Substitutions in a helical minibinder against a lamin tail domain-containing protein

The starting design is a 79-residue minibinder that rests its second and third helices against the strands and loops of a lamin tail domain-containing protein from Actinophytocola sp. All structures and binding outcomes here are computed predictions, not measured results.

Target: MRRVLALLGMAALAFLTVQPTASIAQSEPEAGPAIFGQPVINQVATRGPAGTLDQFIEIMNPSRTDAVDISGWLVQVYSSSNTLLQVMIIPEGTVLQPVGAGLPEDTFWTLASPAFTGGPVDQPGALVVDIPDNGGVALFNPGGAKIDGVAFSPGAFAALEGAPLVPQLASLDPLAPSYGRNIVGADANNNVADFKLLTRSPDTYN

Starting design: MTKEELLKQLREEMAALLDKIDDPEEFMKALNKVQMKYLKKFEKLVGDNKAELFEGITNTAEVQAEIYQEFEERKKKKQ

Backbone model:
Amino acid sequence: MRRVLALLGMAALAFLTVQPTASIAQSEPEAGPAIFGQPVINQVATRGPAGTLDQFIEIMNPSRTDAVDISGWLVQVYSSSNTLLQVMIIPEGTVLQPVGAGLPEDTFWTLASPAFTGGPVDQPGALVVDIPDNGGVALFNPGGAKIDGVAFSPGAFAALEGAPLVPQLASLDPLAPSYGRNIVGADANNNVADFKLLTRSPDTYN
Amino acid sequence: MTKEELLKQLREEMAALLDKIDDPEEFMKALNKVQMKYLKKFEKLVGDNKAELFEGITNTAEVQAEIYQEFEERKKKKQ
């Protein structure tokens, strides 16, 4: 079983001071799973018990050690034809605590539609478009780097990482399903590997 | 037309909604529609320049957030 410490050790691998001829010009960290501790999209529900608009998006800080300031980060919603439908911005002062540092809800940030029935969220009513069941959601930092994405069809390619998921089925709405990450903070940059359909759990661990 | 002129027009169009819509959900939907309209204009202006398109996305989202803050401030004064 891989541990966060092992990944931190890998992120520290041979950087900077080791090589007599080495280019210290290590590329910027790749988007994706090379470094645990960067914020991720942890859950997306494109449907729920109240129907197609019973939707939410959850961001998580998976770091065990570092708080992360996500103020000004962008959450973008895409259609299956890769049309940008909405941009939501995270408010100033939004700092996510590391896993285990306090209450679970301190580690998550949730954005929801006005029709969401899953309980209290951090930005209620922020999501005013329908995330298409075959669309996607992407997370960008203020510098314009894509930090994470999840797509429910190949056509939402701005949000896609690796192979896409499939759309949520309306027949499952009464079970309050959500696509959530399989393993806390793990991100292989492959949506089908990283997510599974689970019962939604806003502001707590999957 | 320049990016600065496009942002000024966006701000004026969004600010005009402050006098027209009192319901928060309707207001956010209207702001989103205006933003998407102007992002299409930005896309035509900057073409394939992804960095400038992202800048337009960010700038228009910032204008939207500022106008929504004004909307909330006006609601507090009416109460």
């Amino acid at each position: 079983m891989r541990r966060v410490l092992a990944l931190l050790g890998m992120a520290a691998l041979a950087f900077l001071t080791v090589q007599p001829t080495a280019s210290i010009a290590q590329s910027e960290p790749e988007a994706g799973p090379a470094i645990f501790g960067q914020p991720v999209i942890n859950q997306v529900a494109t449907r729920g018990p109240a129907g197609t608009l019973d939707q939410f998006i959850e961001i998580m800080n998976p770091s065990r050690t570092d708080a992360v300031d996500i103020s000004g980060w962008l959450v973008q919603v895409y259609s299956s034809s890769n049309t940008l439908l909405q941009v939501m911005i995270i408010p100033e002062g939004t700092v996510l605590q590391p896993v285990g540092a306090g209450l679970p809800e301190d580690t998550f940030w949730t954005l929801a539609s006005p029709a969401f029935t899953g309980g209290p969220v951090d930005q209620p009513g922020a999501l005013v478009v329908d995330i298409p069941d075959n669309g996607g959601v992407a997370l960008f930092n203020p510098g314009g780097a894509k930090i994470d994405g999840v797509a429910f069809s190949p056509g939402a390619f701005a949000a896609l990482e690796g192979a896409p998921l499939v759309p949520q089925l309306a027949s499952l709405d009464p079970l309050a399903p959500s696509y959530g990450r399989n393993i806390v903070g793990a991100d292989a940059n492959n949506n089908v590997a990283d997510f599974k359909l689970l019962t939604r759990s806003p502001d707590t661990y999957n | 037309m320049t990016k600065e002129e496009l942002l000024k027009q966006l701000r004026e169009e969004m600010a005009a909604l402050l006098d027209k819509i009192d319901d928060p959900e309707e207001f956010m939907k209207a702001l989103n529609k205006v933003q998407m309209k102007y992002l299409k204009k930005f896309e035509k202006l900057v073409g394939d320049n992804k960095a400038e398109l992202f800048e337009g996305i960010t700038n228009t989202a910032e204008v939207q957030a500022e106008i929504y803050q004004e909307f909330e401030e006006r609601k507090k004064k009416k109460q």

On binder helix 2, E25 meets the target's P114, M28 and K29 lie against V128, and M36 touches L85. Binder N32 sits against target Q86 and hydrogen-bonds to the backbone of L85. On helix 3, F54 contacts the target's L74, F140 and G144, while I57 covers L84 and V87. Each mutant is compared with the template, meaning the best design so far. Substituted positions always belong to the binder.

Mutant 1. The substitutions are E to K at position 25, which touches target P114, and Q to H at position 64, which grazes target V87. The mutant is far inferior by the score. It cannot be placed reliably on the target, so there are no new contacts to interpret, and either substitution could be responsible.

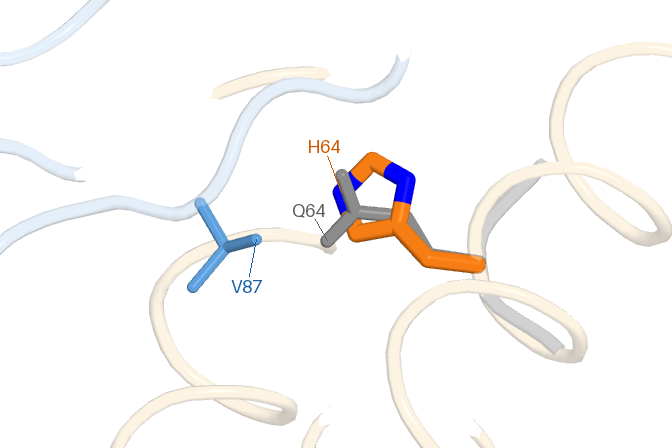
Q to H at position 64 near target V87, with the old side chain gray, the new one orange and target residues blue, as in every close-up. Here and below, any dashes link polar atoms that lie close in one sampled model; the discussion ignores those that don't recur across predictions.

Mutant 2. This combines E to V at position 25, M to L at position 28 and T to H at position 58. The old residues touch target P114, V128 and, faintly, L74, respectively. By the score it is far superior, and it becomes the template. In a shifted pose, V25 keeps P114, L28 reaches A126 as well as V128, H58 settles against L74, and binder F54 gains target P142. Valine probably suits a nonpolar proline ring better than charged glutamate does, and histidine offers leucine a broader face than threonine, but the three effects cannot be separated.

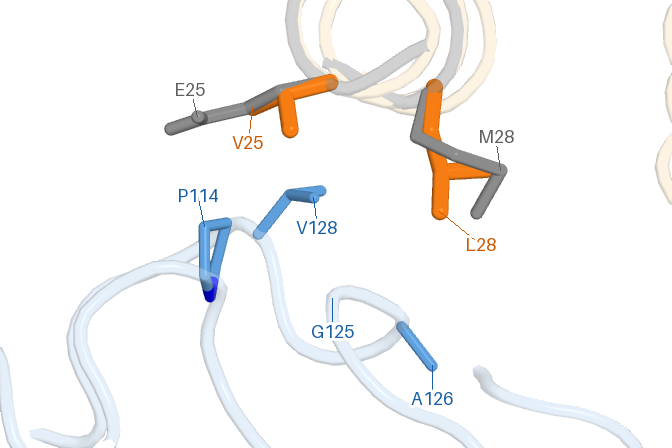
M to L at position 28 and E to V at position 25, with target P114, G125, A126 and V128.

Mutant 3. Next come V to I at position 25, against target P114, and I to K at position 57, against target L84 and V87. The result is far inferior by the score, with no dependable binding arrangement. A charge on that hydrophobic patch is the likelier culprit, though the larger residue at 25 may contribute.

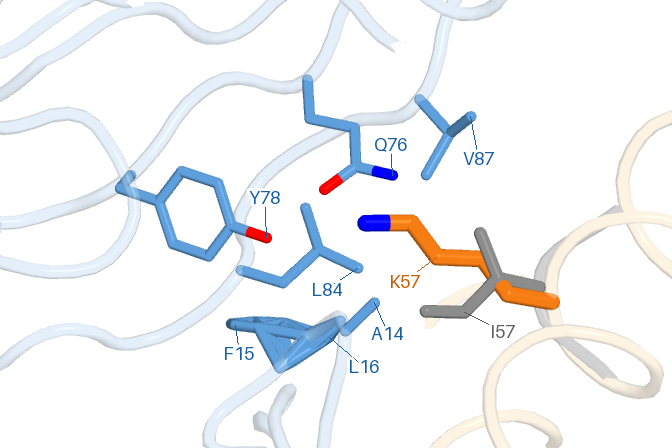
I to K at position 57, with target residues including Q76, Y78, L84 and V87.

Mutant 4. The substitutions are V to K at position 25, L to K at position 53 and I to L at position 57. V25 touches target P114 and I57 touches L84 and V87, while L53 has no lasting contact. The score puts this far below the template. K25 still reaches P114 and K53 stays free, but L57 only brushes L74, Q76, L84 and V87. As the pose moves, binder H58 gains P142 and L28 loses A126. Isoleucine's shape may fit better at 57, although the lysines confound that reading.

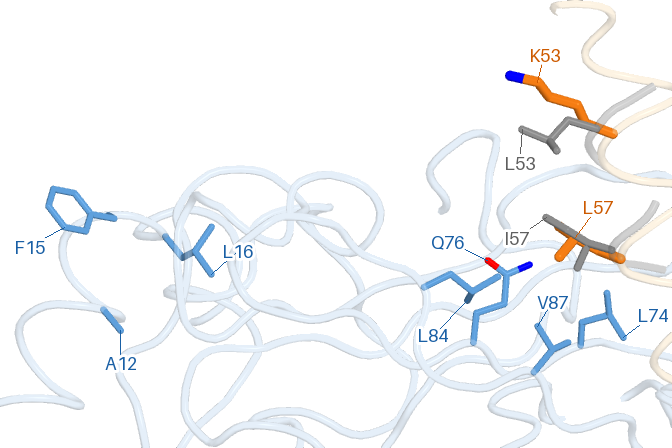
I to L at position 57 and L to K at position 53, with target residues including L74, Q76, L84 and V87.

Mutant 5. Here the substitution is A to L at position 65, where alanine just reaches target I89. The mutant is inferior by the score. Leucine makes a firmer contact with I89, but the pose shifts, suggesting that the extra bulk nudges the helix away from a better fit. An added hydrophobic contact is not automatically a gain.

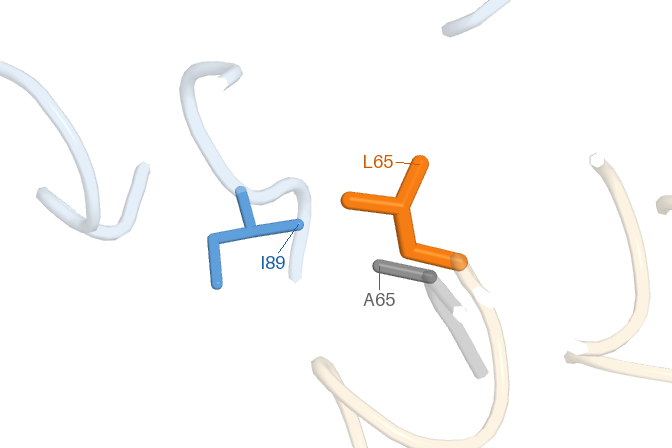
A to L at position 65 beside target I89.

Mutant 6. F to V at position 54 replaces the ring that lies against target L74, F140, P142 and G144. By the score, this is far inferior. Valine keeps none of those contacts steadily, and in the shifted pose binder L28 loses A126 and H58 loses L74. The large aromatic side chain appears to anchor the binder, spanning a surface that valine is too short to reach.

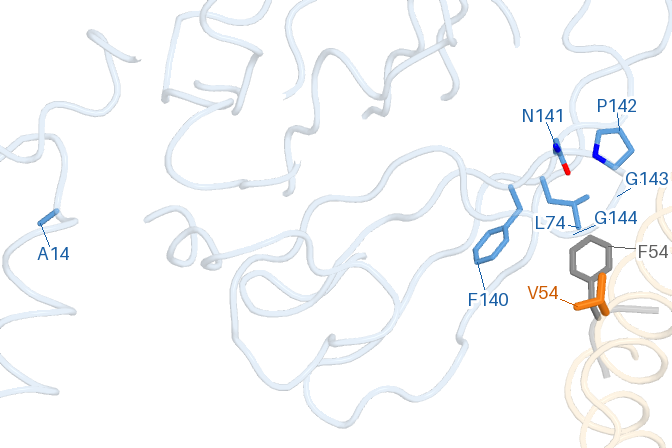
F to V at position 54, with target residues including L74, F140, P142 and G144.

Mutant 7. This has N to M at position 32, E to K at position 43 and H to F at position 58. N32 bonds to the target's L85 backbone and touches Q86, E43 has no regular partner, and H58 touches L74. It proves far inferior by the score, and its placement is uncertain. Larger side chains at 32 and 58 might crowd the interface, but no single cause is isolated.

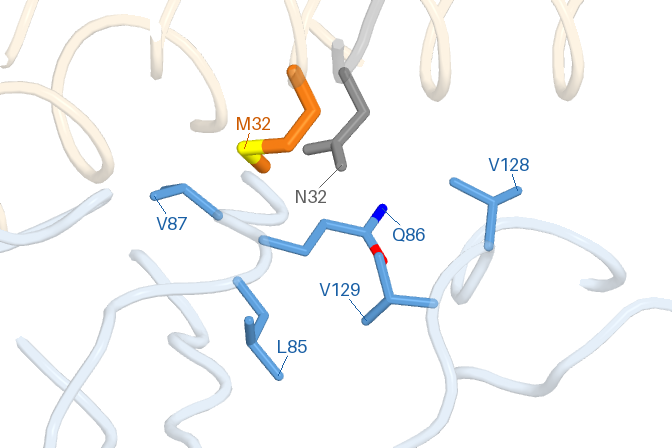
N to M at position 32, with target L85, Q86, V87, V128 and V129.

Mutant 8. The substitutions are M to F at position 36, L to V at position 39 and E to P at position 43. M36 lies against target L84 and L85, L39 skims L84, and E43 makes no steady contact. Its score is far inferior, and no trustworthy pose emerges. Proline could disrupt helix 2, or a rigid ring could fit poorly where flexible methionine sat.

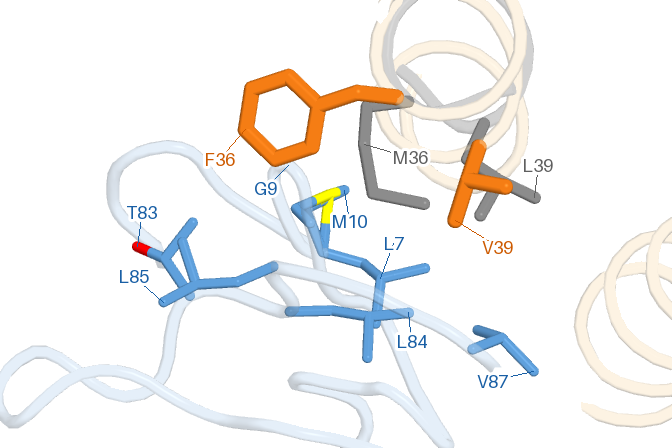
M to F at position 36 and L to V at position 39, with target residues including T83, L84 and L85.

Mutant 9. L to I at position 53 alters a residue with no consistent target contact. This mutant is superior by the score and becomes the template. Isoleucine has no steady partner either, though the pose shifts. The contacts do not explain the gain, which may reflect how helix 3 is seated.

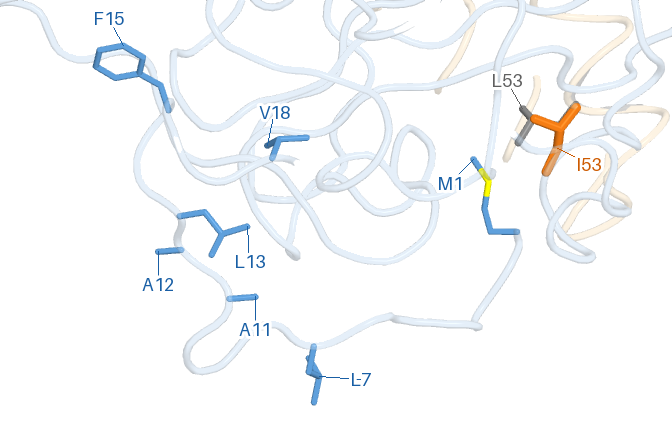
L to I at position 53, with target residues including L7, A11, L13 and F15.

Mutant 10. N to W at position 32 comes with E to F at position 62. The asparagine engages target L85 and Q86, and the glutamate grazes I89. The pair is far inferior by the score. The binder adopts a different pose, with W32 against target S153, P154, P164 and P167 and hydrogen-bonded to the L165 backbone, while F62 finds no lasting partner. Tryptophan may be too large for the original site.

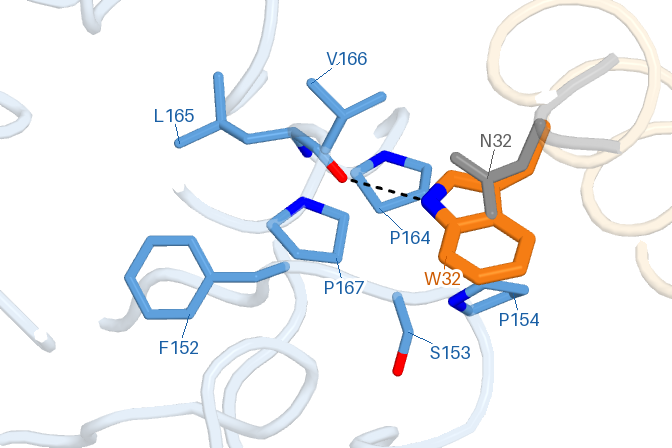
N to W at position 32, with target residues including S153, P154, P164, L165 and P167.

Mutant 11. This pairs N to K at position 32, beside target L85 and Q86, with K to E at position 50, which lacks a steady contact. By the score it is far inferior, and the model cannot settle on a placement. A long, charged residue may be hard to accommodate at 32, but the charge reversal at 50 could also matter.

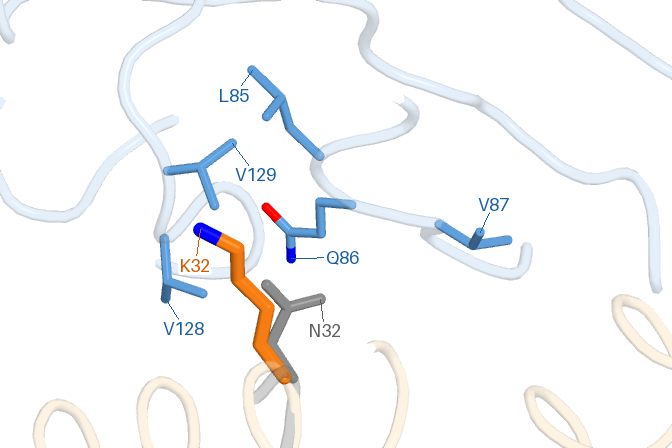
N to K at position 32, with target L85, Q86, V87, V128 and V129.

Mutant 12. The substitution is V to I at position 34, which makes no regular contact with the target. The score is about level, so the template stays. Isoleucine also remains clear of the target, consistent with a conservative change outside the interface.

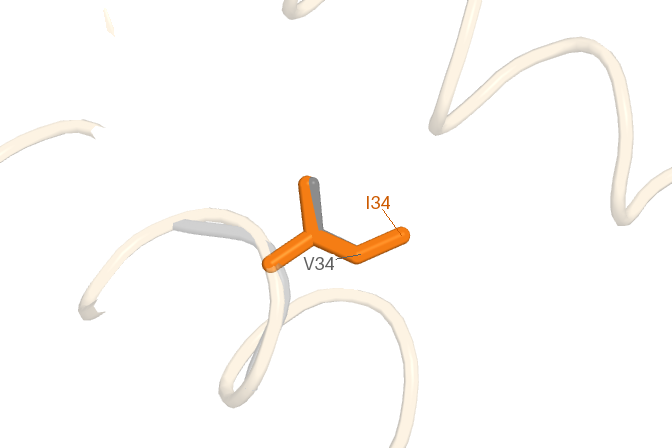
V to I at position 34, with no target residue close enough to be drawn.

Mutant 13. K to P at position 50 accompanies E to K at position 62. K50 has no steady partner, and E62 lightly touches target I89. The mutant is superior by the score, making it the new template. P50 stays free and K62 still only grazes I89, so contacts offer no explanation. Proline may stabilize the start of helix 3, or lysine may complement the target's overall negative charge, but neither is tested alone.

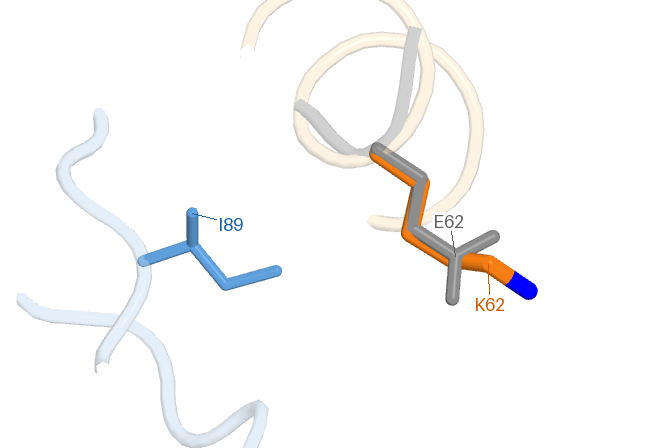
E to K at position 62 beside target I89.

Mutant 14. N to V at position 32 replaces the residue that touches target Q86 and bonds to the L85 backbone. It ties roughly with the template by the score and is not kept. Valine retains Q86 but loses the hydrogen bond, while binder F54 gains target G143. That bond seems dispensable when the replacement is compact.

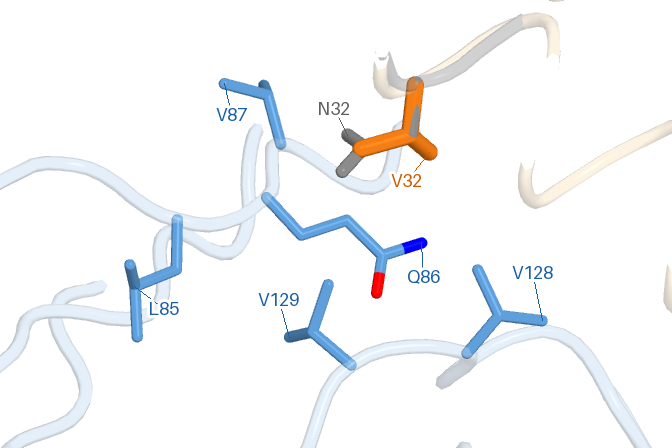
N to V at position 32, with target L85, Q86, V87, V128 and V129.

Mutant 15. The substitutions are L to A at position 10, M to I at position 36 and Q to V at position 64. L10 has no steady target contact, M36 touches L84 and L85, and Q64 skims V87. The score is essentially unchanged, and the template stands. With a shift in pose, A10 stays free, I36 keeps only L84, V64 leaves V87, and binder F54 gains G143. These positions seem to have some latitude, unless opposing effects cancel.

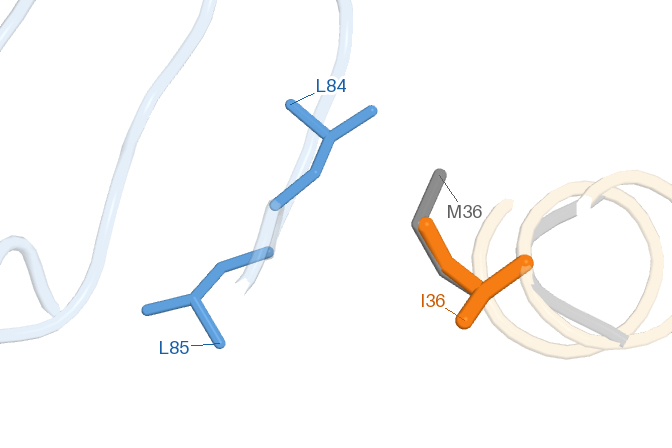
M to I at position 36, with target L84 and L85.

Mutant 16. N to H at position 32 swaps the amide that engages target L85 and Q86 for a ring. This is inferior by the score. Histidine keeps the hydrogen bond and Q86 and adds V128 and V129, while binder A61 gains I89. However, binder L28 loses A126 and V128, and M36 loses L85. The ring apparently wins its contacts at its neighbors' expense. Together with the valine result, this suggests that size matters more here than hydrogen bonding.

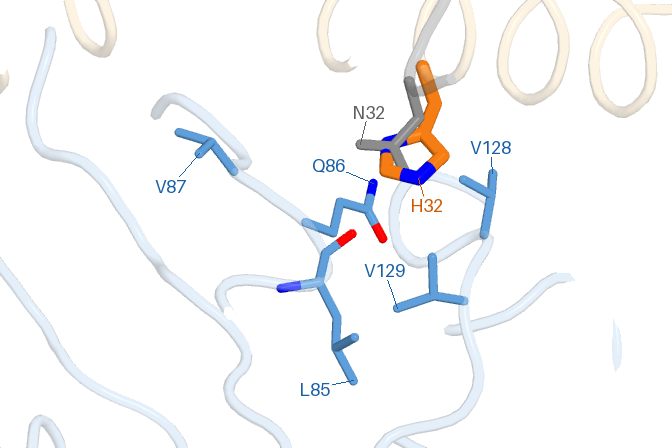
N to H at position 32, with target L85, Q86, V87, V128 and V129.

Mutant 17. I to L at position 53 restores the original residue where isoleucine has no steady contact. By the score it is about equal, so I53 stays. Leucine now touches target L8, outside the main site. The tie suggests that isoleucine's earlier advantage is modest or depends on the rest of the sequence.

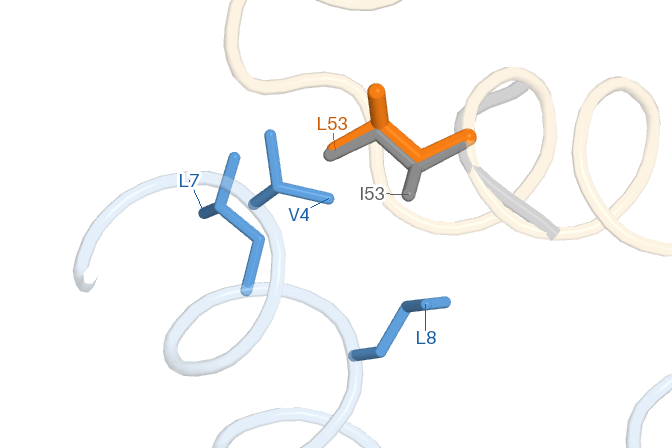
I to L at position 53, with target V4, L7 and L8.

The best design overall is mutant 13, which is far superior to the start by the score and has a confidently predicted interface. It carries V25, L28 and H58 from mutant 2, I53 from mutant 9, and its own P50 and K62.

Final design: MTKEELLKQLREEMAALLDKIDDPVEFLKALNKVQMKYLKKFEKLVGDNPAEIFEGIHNTAKVQAEIYQEFEERKKKKQ

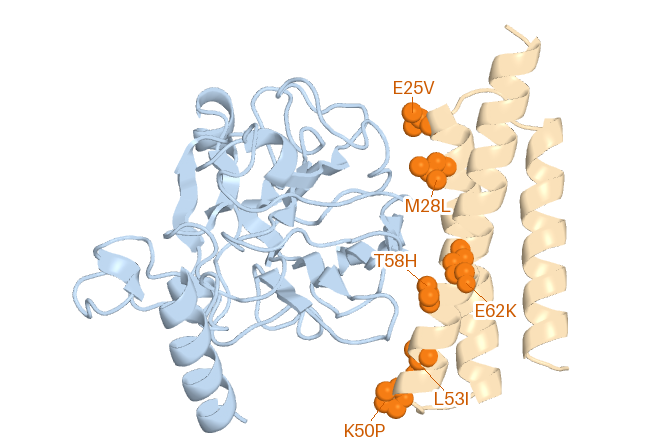
The final complex, with the target pale blue, the binder pale orange and side chains that differ from the start as orange spheres.

For this target, the predictions favor a mostly hydrophobic interface shared between two helices. On helix 3, the clearest preference is for a large aromatic, F54, over the target's L74, F140, P142 and G144. Beside it, I57 covers target L84 and V87, and H58 meets L74 and P142. On helix 2, they favor compact nonpolar residues at 25 and 28 against target P114, A126 and V128, though that evidence comes from a combined mutant. Binder K29 also rests on V128, and an aliphatic side chain such as M36 suits target L84 and L85. Position 32 does best with something small, either asparagine or valine, against target Q86.

The predictions argue against shrinking F54 to valine and against adding bulk at 32 or 65. Less certainly, since other substitutions came along, they disfavor lysine at 25 or 57, leucine at 57 and proline within helix 2.